# Changing a nanobody against an archaeal HicB antitoxin

The target is an archaeal type II toxin-antitoxin system HicB family antitoxin.

Target sequence: MVRCIYAYTVEKLYDNYIVYFPDVNGCEAIIPSKFDILGVASTILGDHLSYLLKSNTQIPNPKYKPRPKTLDNIVDITFD

Starting nanobody, numbered sequentially along its chain: EVQLVESGGGLVQAGGSLRLSCVASGIDISNKYMAWYRQPPGNERDWVATIWKGETDSADSVKGRFTVSRDNAKNTLYLQMNSLEPEDTATYYCWDGGRKIWGQGTLVTVSS

Folding the sequences together gives this model.
Amino acid sequence: MVRCIYAYTVEKLYDNYIVYFPDVNGCEAIIPSKFDILGVASTILGDHLSYLLKSNTQIPNPKYKPRPKTLDNIVDITFD
Amino acid sequence: EVQLVESGGGLVQAGGSLRLSCVASGIDISNKYMAWYRQPPGNERDWVATIWKGETDSADSVKGRFTVSRDNAKNTLYLQMNSLEPEDTATYYCWDGGRKIWGQGTLVTVSS
Repeated sequence: MVRCIYAYTVEKLYDNYIVYFPDVNGCEAIIPSKFDILGVASTILGDHLSYLLKSNTQIPNPKYKPRPKTLDNIVDITFD
Repeated sequence: EVQLVESGGGLVQAGGSLRLSCVASGIDISNKYMAWYRQPPGNERDWVATIWKGETDSADSVKGRFTVSRDNAKNTLYLQMNSLEPEDTATYYCWDGGRKIWGQGTLVTVSS
């Protein structure tokens, strides 16, 4: 069990959100706006990091901070 | 070994239907963020449809014609494609959004 806090950025494009984790290379998604952004972001991050651990790949260090007055947010998750 | 394997593509006439399958092995895709993308010849990959838990959505260009679904017991993602048009011709890919795993694709050719 590993617990980490990573920030993500959000850009709205029509009825979708583009979510990107600056500190986690390749961890991004286009999320339909009807979905819970935090829920999906937490799911994809947890699965991504768990896959890195199973592949003996180093977990990236969180450095990015959410920009104020934006849709940026954090994921505080535990993963395997 | 983690794999996504698409199947069910082929040649079909306009107005026809196909159901694509994506069988996952080495990972459980139940309730995960999964999607279908397609790459028309000579173009970039385009989003087609997404499923997360029990929620689904699709691109406007296929809305009402394509339906994504998942059978958790079979660890399989489906794309039901109805009222096919020649512009739906593409290689269709299954994608696991969290683990960044793509399948090898299945070709769909829609003739007029």

All structures and effects on binding here are computed from a model of the interface, not measured.

## Round 1: Arg99→Lys

What happens when CDR3 trades one positive side chain for another?

Prediction: Affinity is expected to stay about the same. Arg99 lies against the target's Asp47 and Tyr51, while lysine keeps only Tyr51, and the binder's Lys100 loses touch with target His48. These contacts seem dispensable here. Arg99 stays.

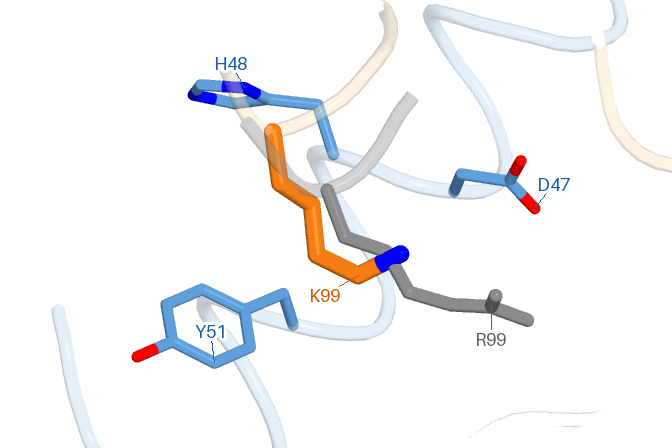
Arg99→Lys beside target Asp47, His48 and Tyr51, with the old side chain gray, the new one orange and target residues blue. The close-ups each come from a single predicted structure, whose polar contacts are dashed; some don't hold up in repeat predictions, and the text doesn't count them.

## Round 2: Gly98→Tyr

How does an aromatic ring fare at this CDR3 glycine?

Prediction: The change is expected to reduce affinity. Gly98 hydrogen-bonds through its backbone to the target's His48, an approach that may leave no room for a ring. The variant cannot be placed reliably and is dropped.

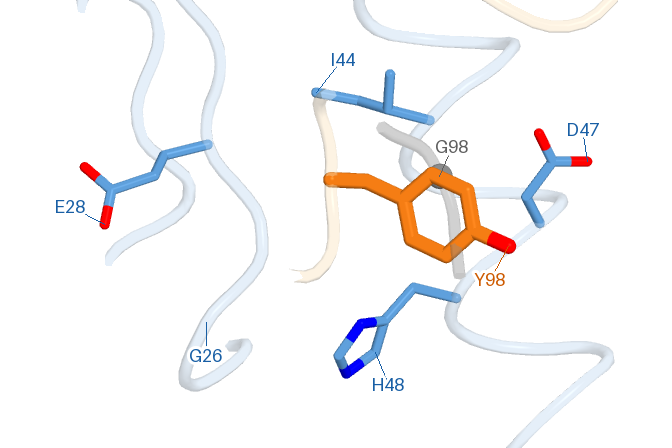
Gly98→Tyr near target Glu28, Ile44, Asp47 and His48.

## Round 3: Gly98→Arg

What about a flexible, charged side chain there?

Prediction: Arginine is also expected to reduce affinity. Despite the target's nearby Asp47, no dependable complex emerges. Bonding to target His48 may require glycine's small size or backbone freedom, so Gly98 stays.

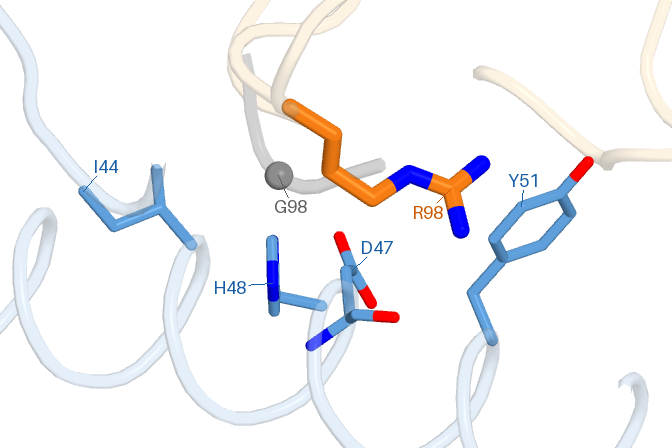
Gly98→Arg, overlaid on the earlier pose, near target Asp47, His48 and Tyr51.

## Round 4: Ile101→Asn

What does a polar amide do at the end of CDR3?

Prediction: Expected affinity falls. Ile101 rests against the target's Tyr51, and asparagine probably makes a poorer partner for that ring. The binding mode becomes uncertain, and isoleucine is retained.

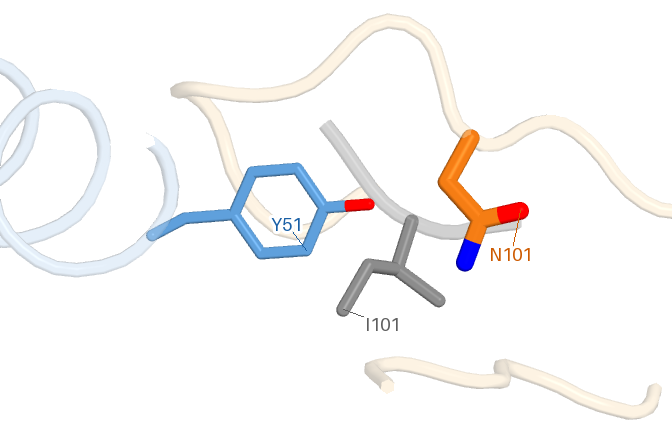
Ile101→Asn beside target Tyr51.

## Round 5: Tyr33→Trp

How does a larger ring fare in CDR1?

Prediction: It is expected to reduce affinity sharply. Tyr33 nestles against the target's Phe35, Val40 and Ile44 and hydrogen-bonds to the backbone of Ile30. Tryptophan is bulkier and lacks the hydroxyl, which may explain why no clear pose is found. Tyr33 stays.

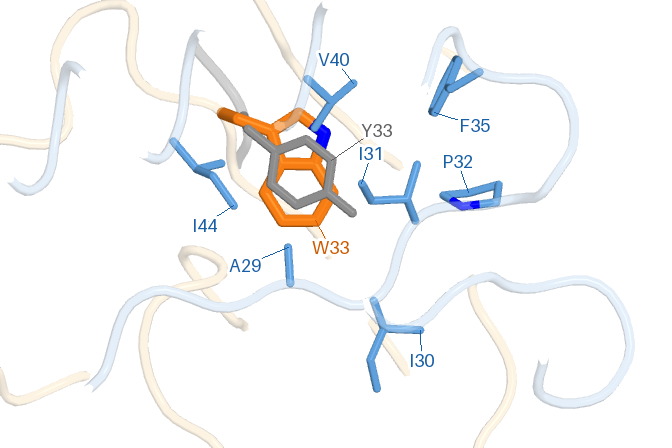
Tyr33→Trp among target Ile30, Phe35, Val40 and Ile44.

## Round 6: Lys100→Tyr

What follows from replacing this CDR3 charge with a ring?

Prediction: Little difference in affinity is expected. Lys100 touches the target's Gly26 and His48 and hydrogen-bonds to the Gly26 backbone, whereas tyrosine only leans on Gly26. The binder's Trp47 gains target Asn16 and Ile30, and its Trp95 gains Ala29, but its Trp52 loses a hydrogen bond to Thr43. Gains and losses may cancel, and the change is not kept.

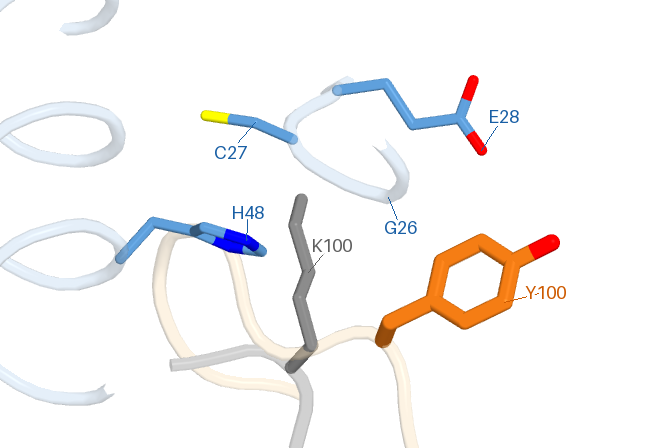
Lys100→Tyr beside target Gly26, Glu28 and His48.

## Round 7: Tyr33→Val

What does a small hydrophobic residue do at position 33?

Prediction: Valine is expected to reduce affinity. It probably cannot span the target's Phe35, Val40 and Ile44, and it has no hydroxyl to offer Ile30. With its pose unresolved, the variant is set aside.

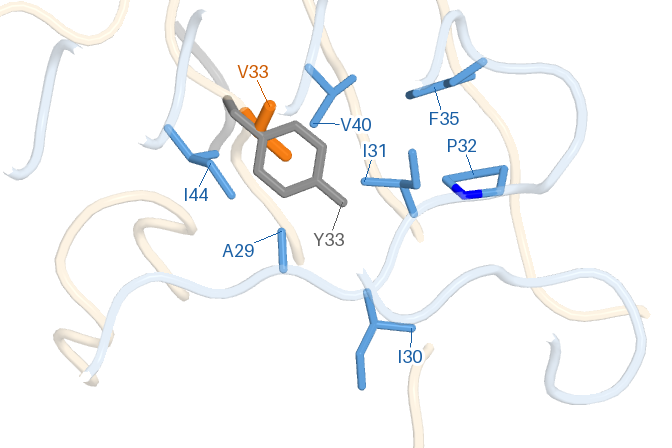
Tyr33→Val among target Ile30, Phe35, Val40 and Ile44.

## Round 8: Gly97→Leu

How does a branched side chain fare at CDR3's other glycine?

Prediction: Lower affinity is expected. Gly97 only grazes the target's Ile44, and the leucine variant has no trustworthy placement, so the contacts do not explain the loss. Glycine is retained.

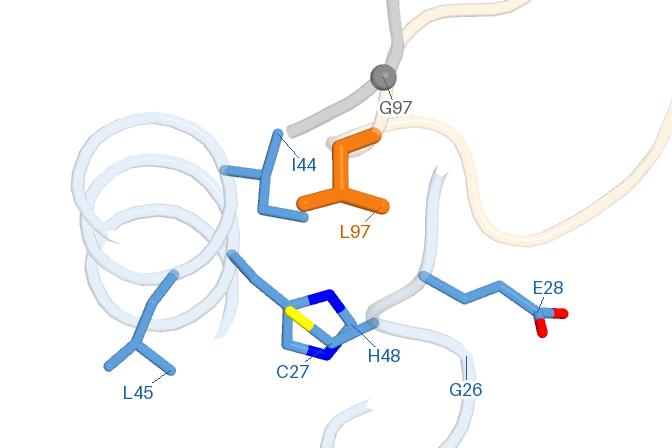
Gly97→Leu near target Glu28, Ile44 and His48.

## Round 9: Thr50→Tyr

What happens when this CDR2 side chain grows?

Prediction: A large drop in affinity is expected. Thr50 already meets the target's Phe35, so a ring may crowd that junction. The model cannot settle on a complex, and Thr50 stays.

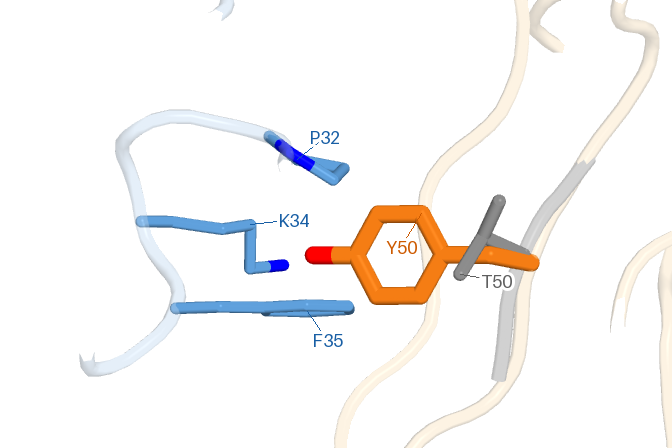
Thr50→Tyr, overlaid on the earlier pose, near target Pro32, Lys34 and Phe35.

## Round 10: Lys32→Asn and Glu55→Trp

What comes of removing a charge from both CDR1 and CDR2?

Prediction: The pair is expected to reduce affinity greatly. Lys32 forms a salt bridge with the target's Asp47, and Glu55 lies against target Phe35. The variant's pose is uncertain, and neither change can be blamed alone. Both are discarded.

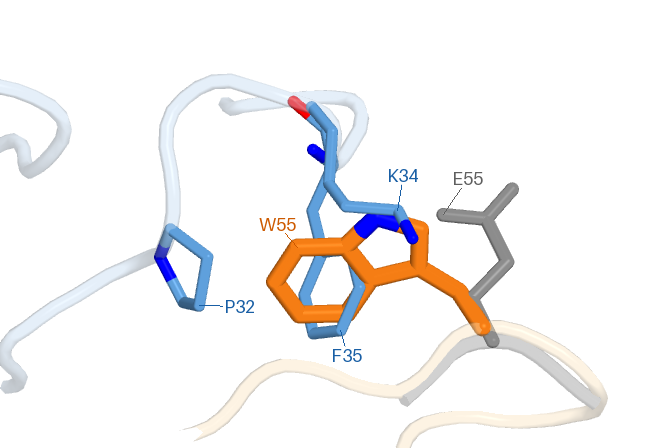
Glu55→Trp, overlaid on the earlier pose, near target Pro32, Lys34 and Phe35.

## Round 11: Tyr33→Arg

How does a positive charge fare at position 33?

Prediction: Expected affinity drops steeply. Arginine can donate hydrogen bonds, but its charge probably suits the target's nonpolar Phe35, Val40 and Ile44 poorly. No reliable arrangement is found, and tyrosine remains.

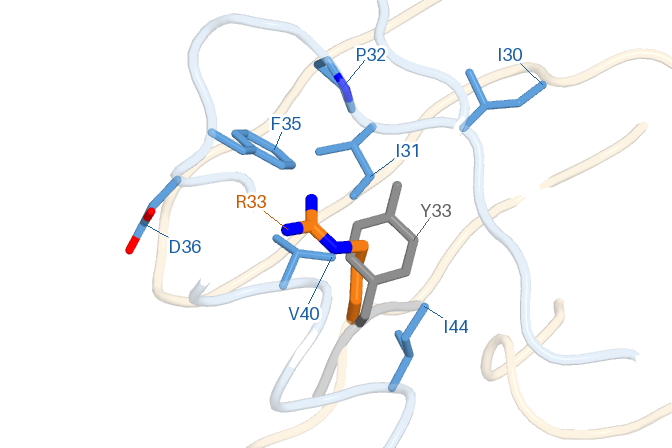
Tyr33→Arg, overlaid on the earlier pose, among target Ile30, Phe35, Val40 and Ile44.

## Round 12: Lys32→Val and Tyr33→His

What happens when these CDR1 neighbours change together?

Prediction: Much lower affinity is expected. Valine cannot pair with the target's Asp47, and histidine may be too short to reach target Ile30. The pose is unclear and the effects cannot be separated, so neither change is kept.

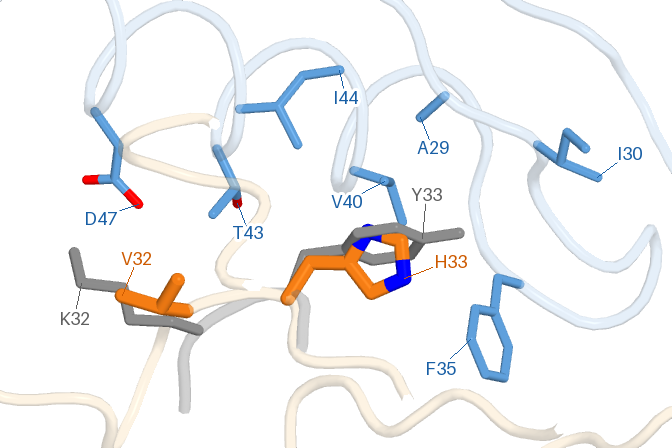
Lys32→Val and Tyr33→His, overlaid on the earlier pose, near target Ile30, Phe35, Ile44 and Asp47.

## Round 13: Gly26→Asp and Thr56→Met

What do an acid in CDR1 and a methionine in CDR2 do together?

Prediction: They are expected to enhance affinity. The binder's position 26 has no steady target contact before or after, and Met56 keeps threonine's backbone hydrogen bond to target Lys34. The binder's Asp96 no longer sits close to target Asp47, possibly easing repulsion, while its Lys100 loses His48. Neither change can be credited alone, and both enter the best design so far.

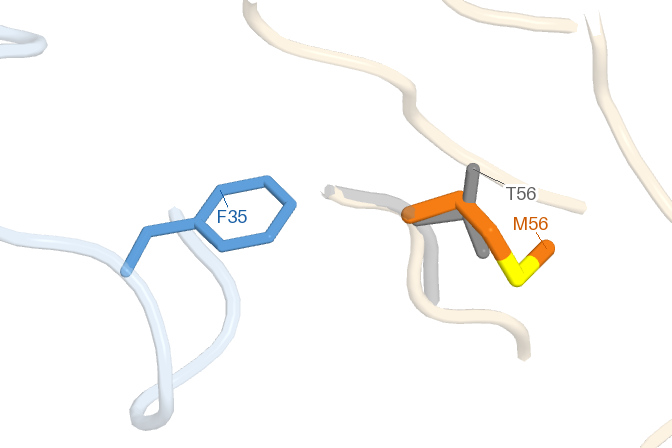
Thr56→Met beside target Phe35.

## Round 14: Tyr33→Asp and Arg99→Thr

How do shorter polar residues fare in CDR1 and CDR3?

Prediction: This combination is expected to reduce affinity severely. Aspartate would bring a charge to the target's hydrophobic patch around Val40, and threonine may fall short of target Asp47 and Tyr51. Either could contribute, and no convincing complex emerges. Both are dropped.

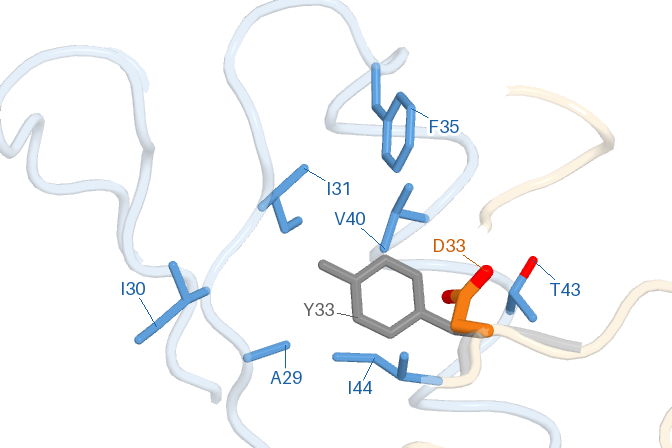
Tyr33→Asp, overlaid on the earlier pose, among target Ile30, Phe35, Val40 and Ile44.

## Round 15: Tyr33→Pro and Gly98→Leu

What about nonpolar replacements at positions 33 and 98?

Prediction: A major loss of affinity is expected. Proline removes the group that bonds to the target's Ile30, while leucine may disturb the close approach to target His48. The pose is unresolved, as is each change's share of the loss. Neither is kept.

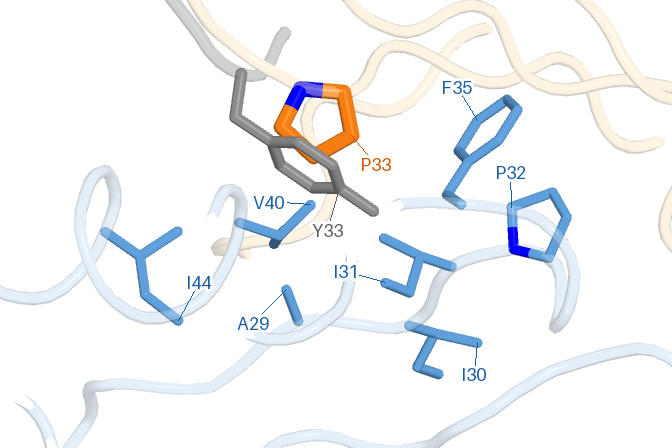
Tyr33→Pro among target Ile30, Phe35, Val40 and Ile44.

## Round 16: Gly97→Tyr

What does an aromatic side chain do at position 97?

Prediction: It is expected to enhance affinity greatly. Glycine only brushes the target's Glu28 and Ile44, whereas Tyr97 settles against target Ala29, which the binder's Tyr33 now also touches. This apparently outweighs the loss of binder Trp52's hydrogen bond to Thr43 and binder Lys100's contacts with Cys27 and Glu28.

Leucine fared worse here in an earlier design, so a flat ring may matter more than bulk alone. Tyr97 is carried forward.

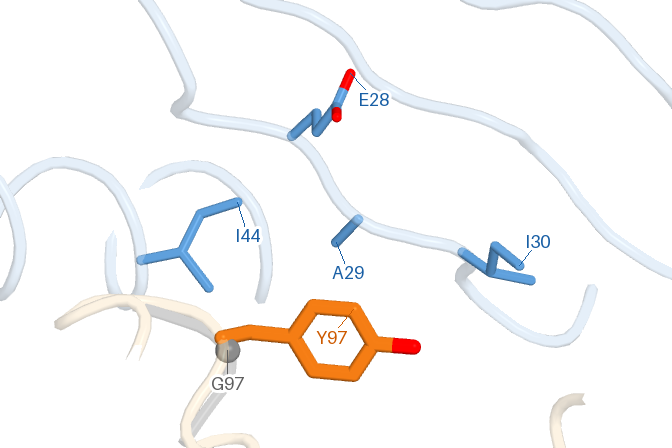
Gly97→Tyr near target Glu28, Ala29, Ile30 and Ile44.

## Round 17: Tyr33→Asn

How does a small amide fare at position 33?

Prediction: Expected affinity falls sharply. Tyr33 now lies against the target's Ala29, Ile31, Phe35, Val40 and Ile44 while bonding to Ile30. Asparagine probably covers too little of this surface. The variant has no dependable pose and is discarded.

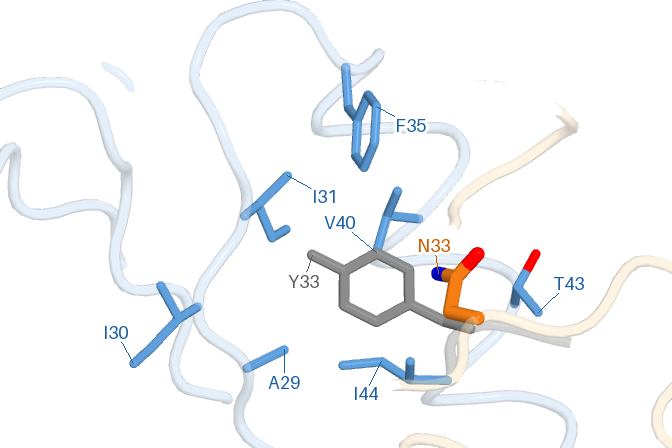
Tyr33→Asn, overlaid on the earlier pose, among target Ala29, Ile30, Phe35, Val40 and Ile44.

## Round 18: Lys100→Gln

What happens with a neutral amide at position 100?

Prediction: Glutamine is expected to enhance affinity. At this stage Lys100 touches the target's Gly26 and His48, and Gln100 keeps both while adding a hydrogen bond to the Gly26 backbone. The binder's Trp47 gains target Ile30, and its Arg99 loses Asp47. Uncharged tyrosine made little difference earlier, so the amide's fit may count for more than removing the charge. Gln100 joins the best design so far.

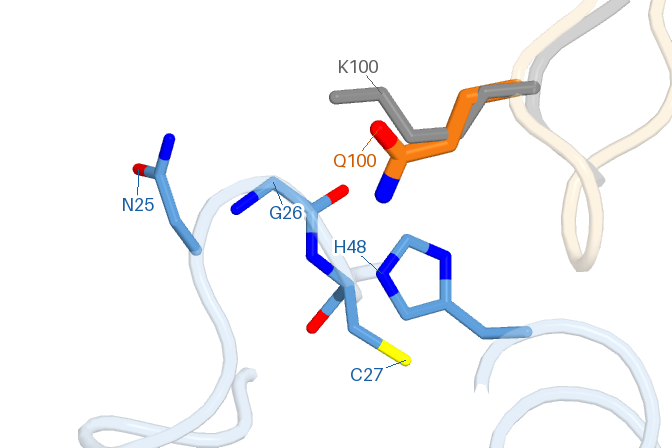
Lys100→Gln beside target Asn25, Gly26, Cys27 and His48.

## Round 19: Lys32→Ala

What does trimming this CDR1 side chain do?

Prediction: Higher affinity is expected. The salt bridge to the target's Asp47 disappears, and Ala32 only skims Thr43 and Asp47. However, the binder's Val2 gains target Tyr51 and Lys54, and its Asp26 forms a backbone hydrogen bond to Lys54. Binder Trp47 leaves target Ile30 and Pro32, and binder Asp60 moves away from the like-charged target Asp15.

The smaller residue may let the nanobody settle differently, at little cost if the salt bridge is exposed to water. Ala32 is kept.

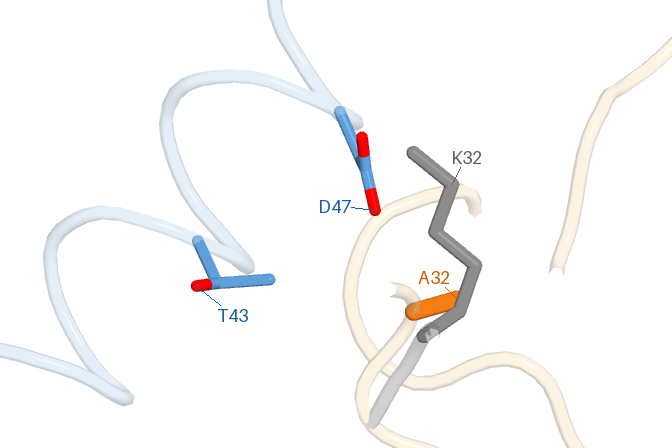
Lys32→Ala beside target Thr43 and Asp47.

## The resulting design

The best design overall carries Gly26→Asp, Lys32→Ala, Thr56→Met, Gly97→Tyr and Lys100→Gln. Its interface is modelled with confidence, and its expected affinity is far above that of the starting nanobody.

Final sequence: EVQLVESGGGLVQAGGSLRLSCVASDIDISNAYMAWYRQPPGNERDWVATIWKGEMDSADSVKGRFTVSRDNAKNTLYLQMNSLEPEDTATYYCWDYGRQIWGQGTLVTVSS

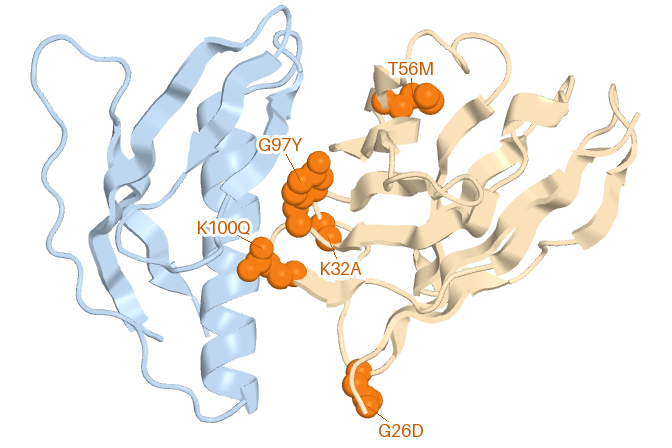
The final complex, with the target pale blue, the binder pale orange and side chains that differ from the start as orange spheres.

## What this target wants from a binder

The predictions favor tyrosine at binder position 33, covering the target's Ala29, Phe35, Val40 and Ile44 and bonding to the Ile30 backbone. Larger, smaller and charged replacements all fare worse. Binder Trp52, never varied, shares this hydrophobic patch, and the compact Thr50 is preferred to a ring.

In CDR3, they favor Tyr97 against target Ala29, Gly98 bonding to His48, Gln100 bonding to the Gly26 backbone and a hydrophobic Ile101 against Tyr51. Position 99 tolerates arginine or lysine, and in the final model Arg99 forms a salt bridge with target Asp47.

At binder position 32, alanine is favored over lysine despite the lost salt bridge. Asp26 and Met56 are supported only as a pair. The predictions argue against replacing Tyr33, adding bulk at 50 or 98, and placing leucine at 97 or asparagine at 101.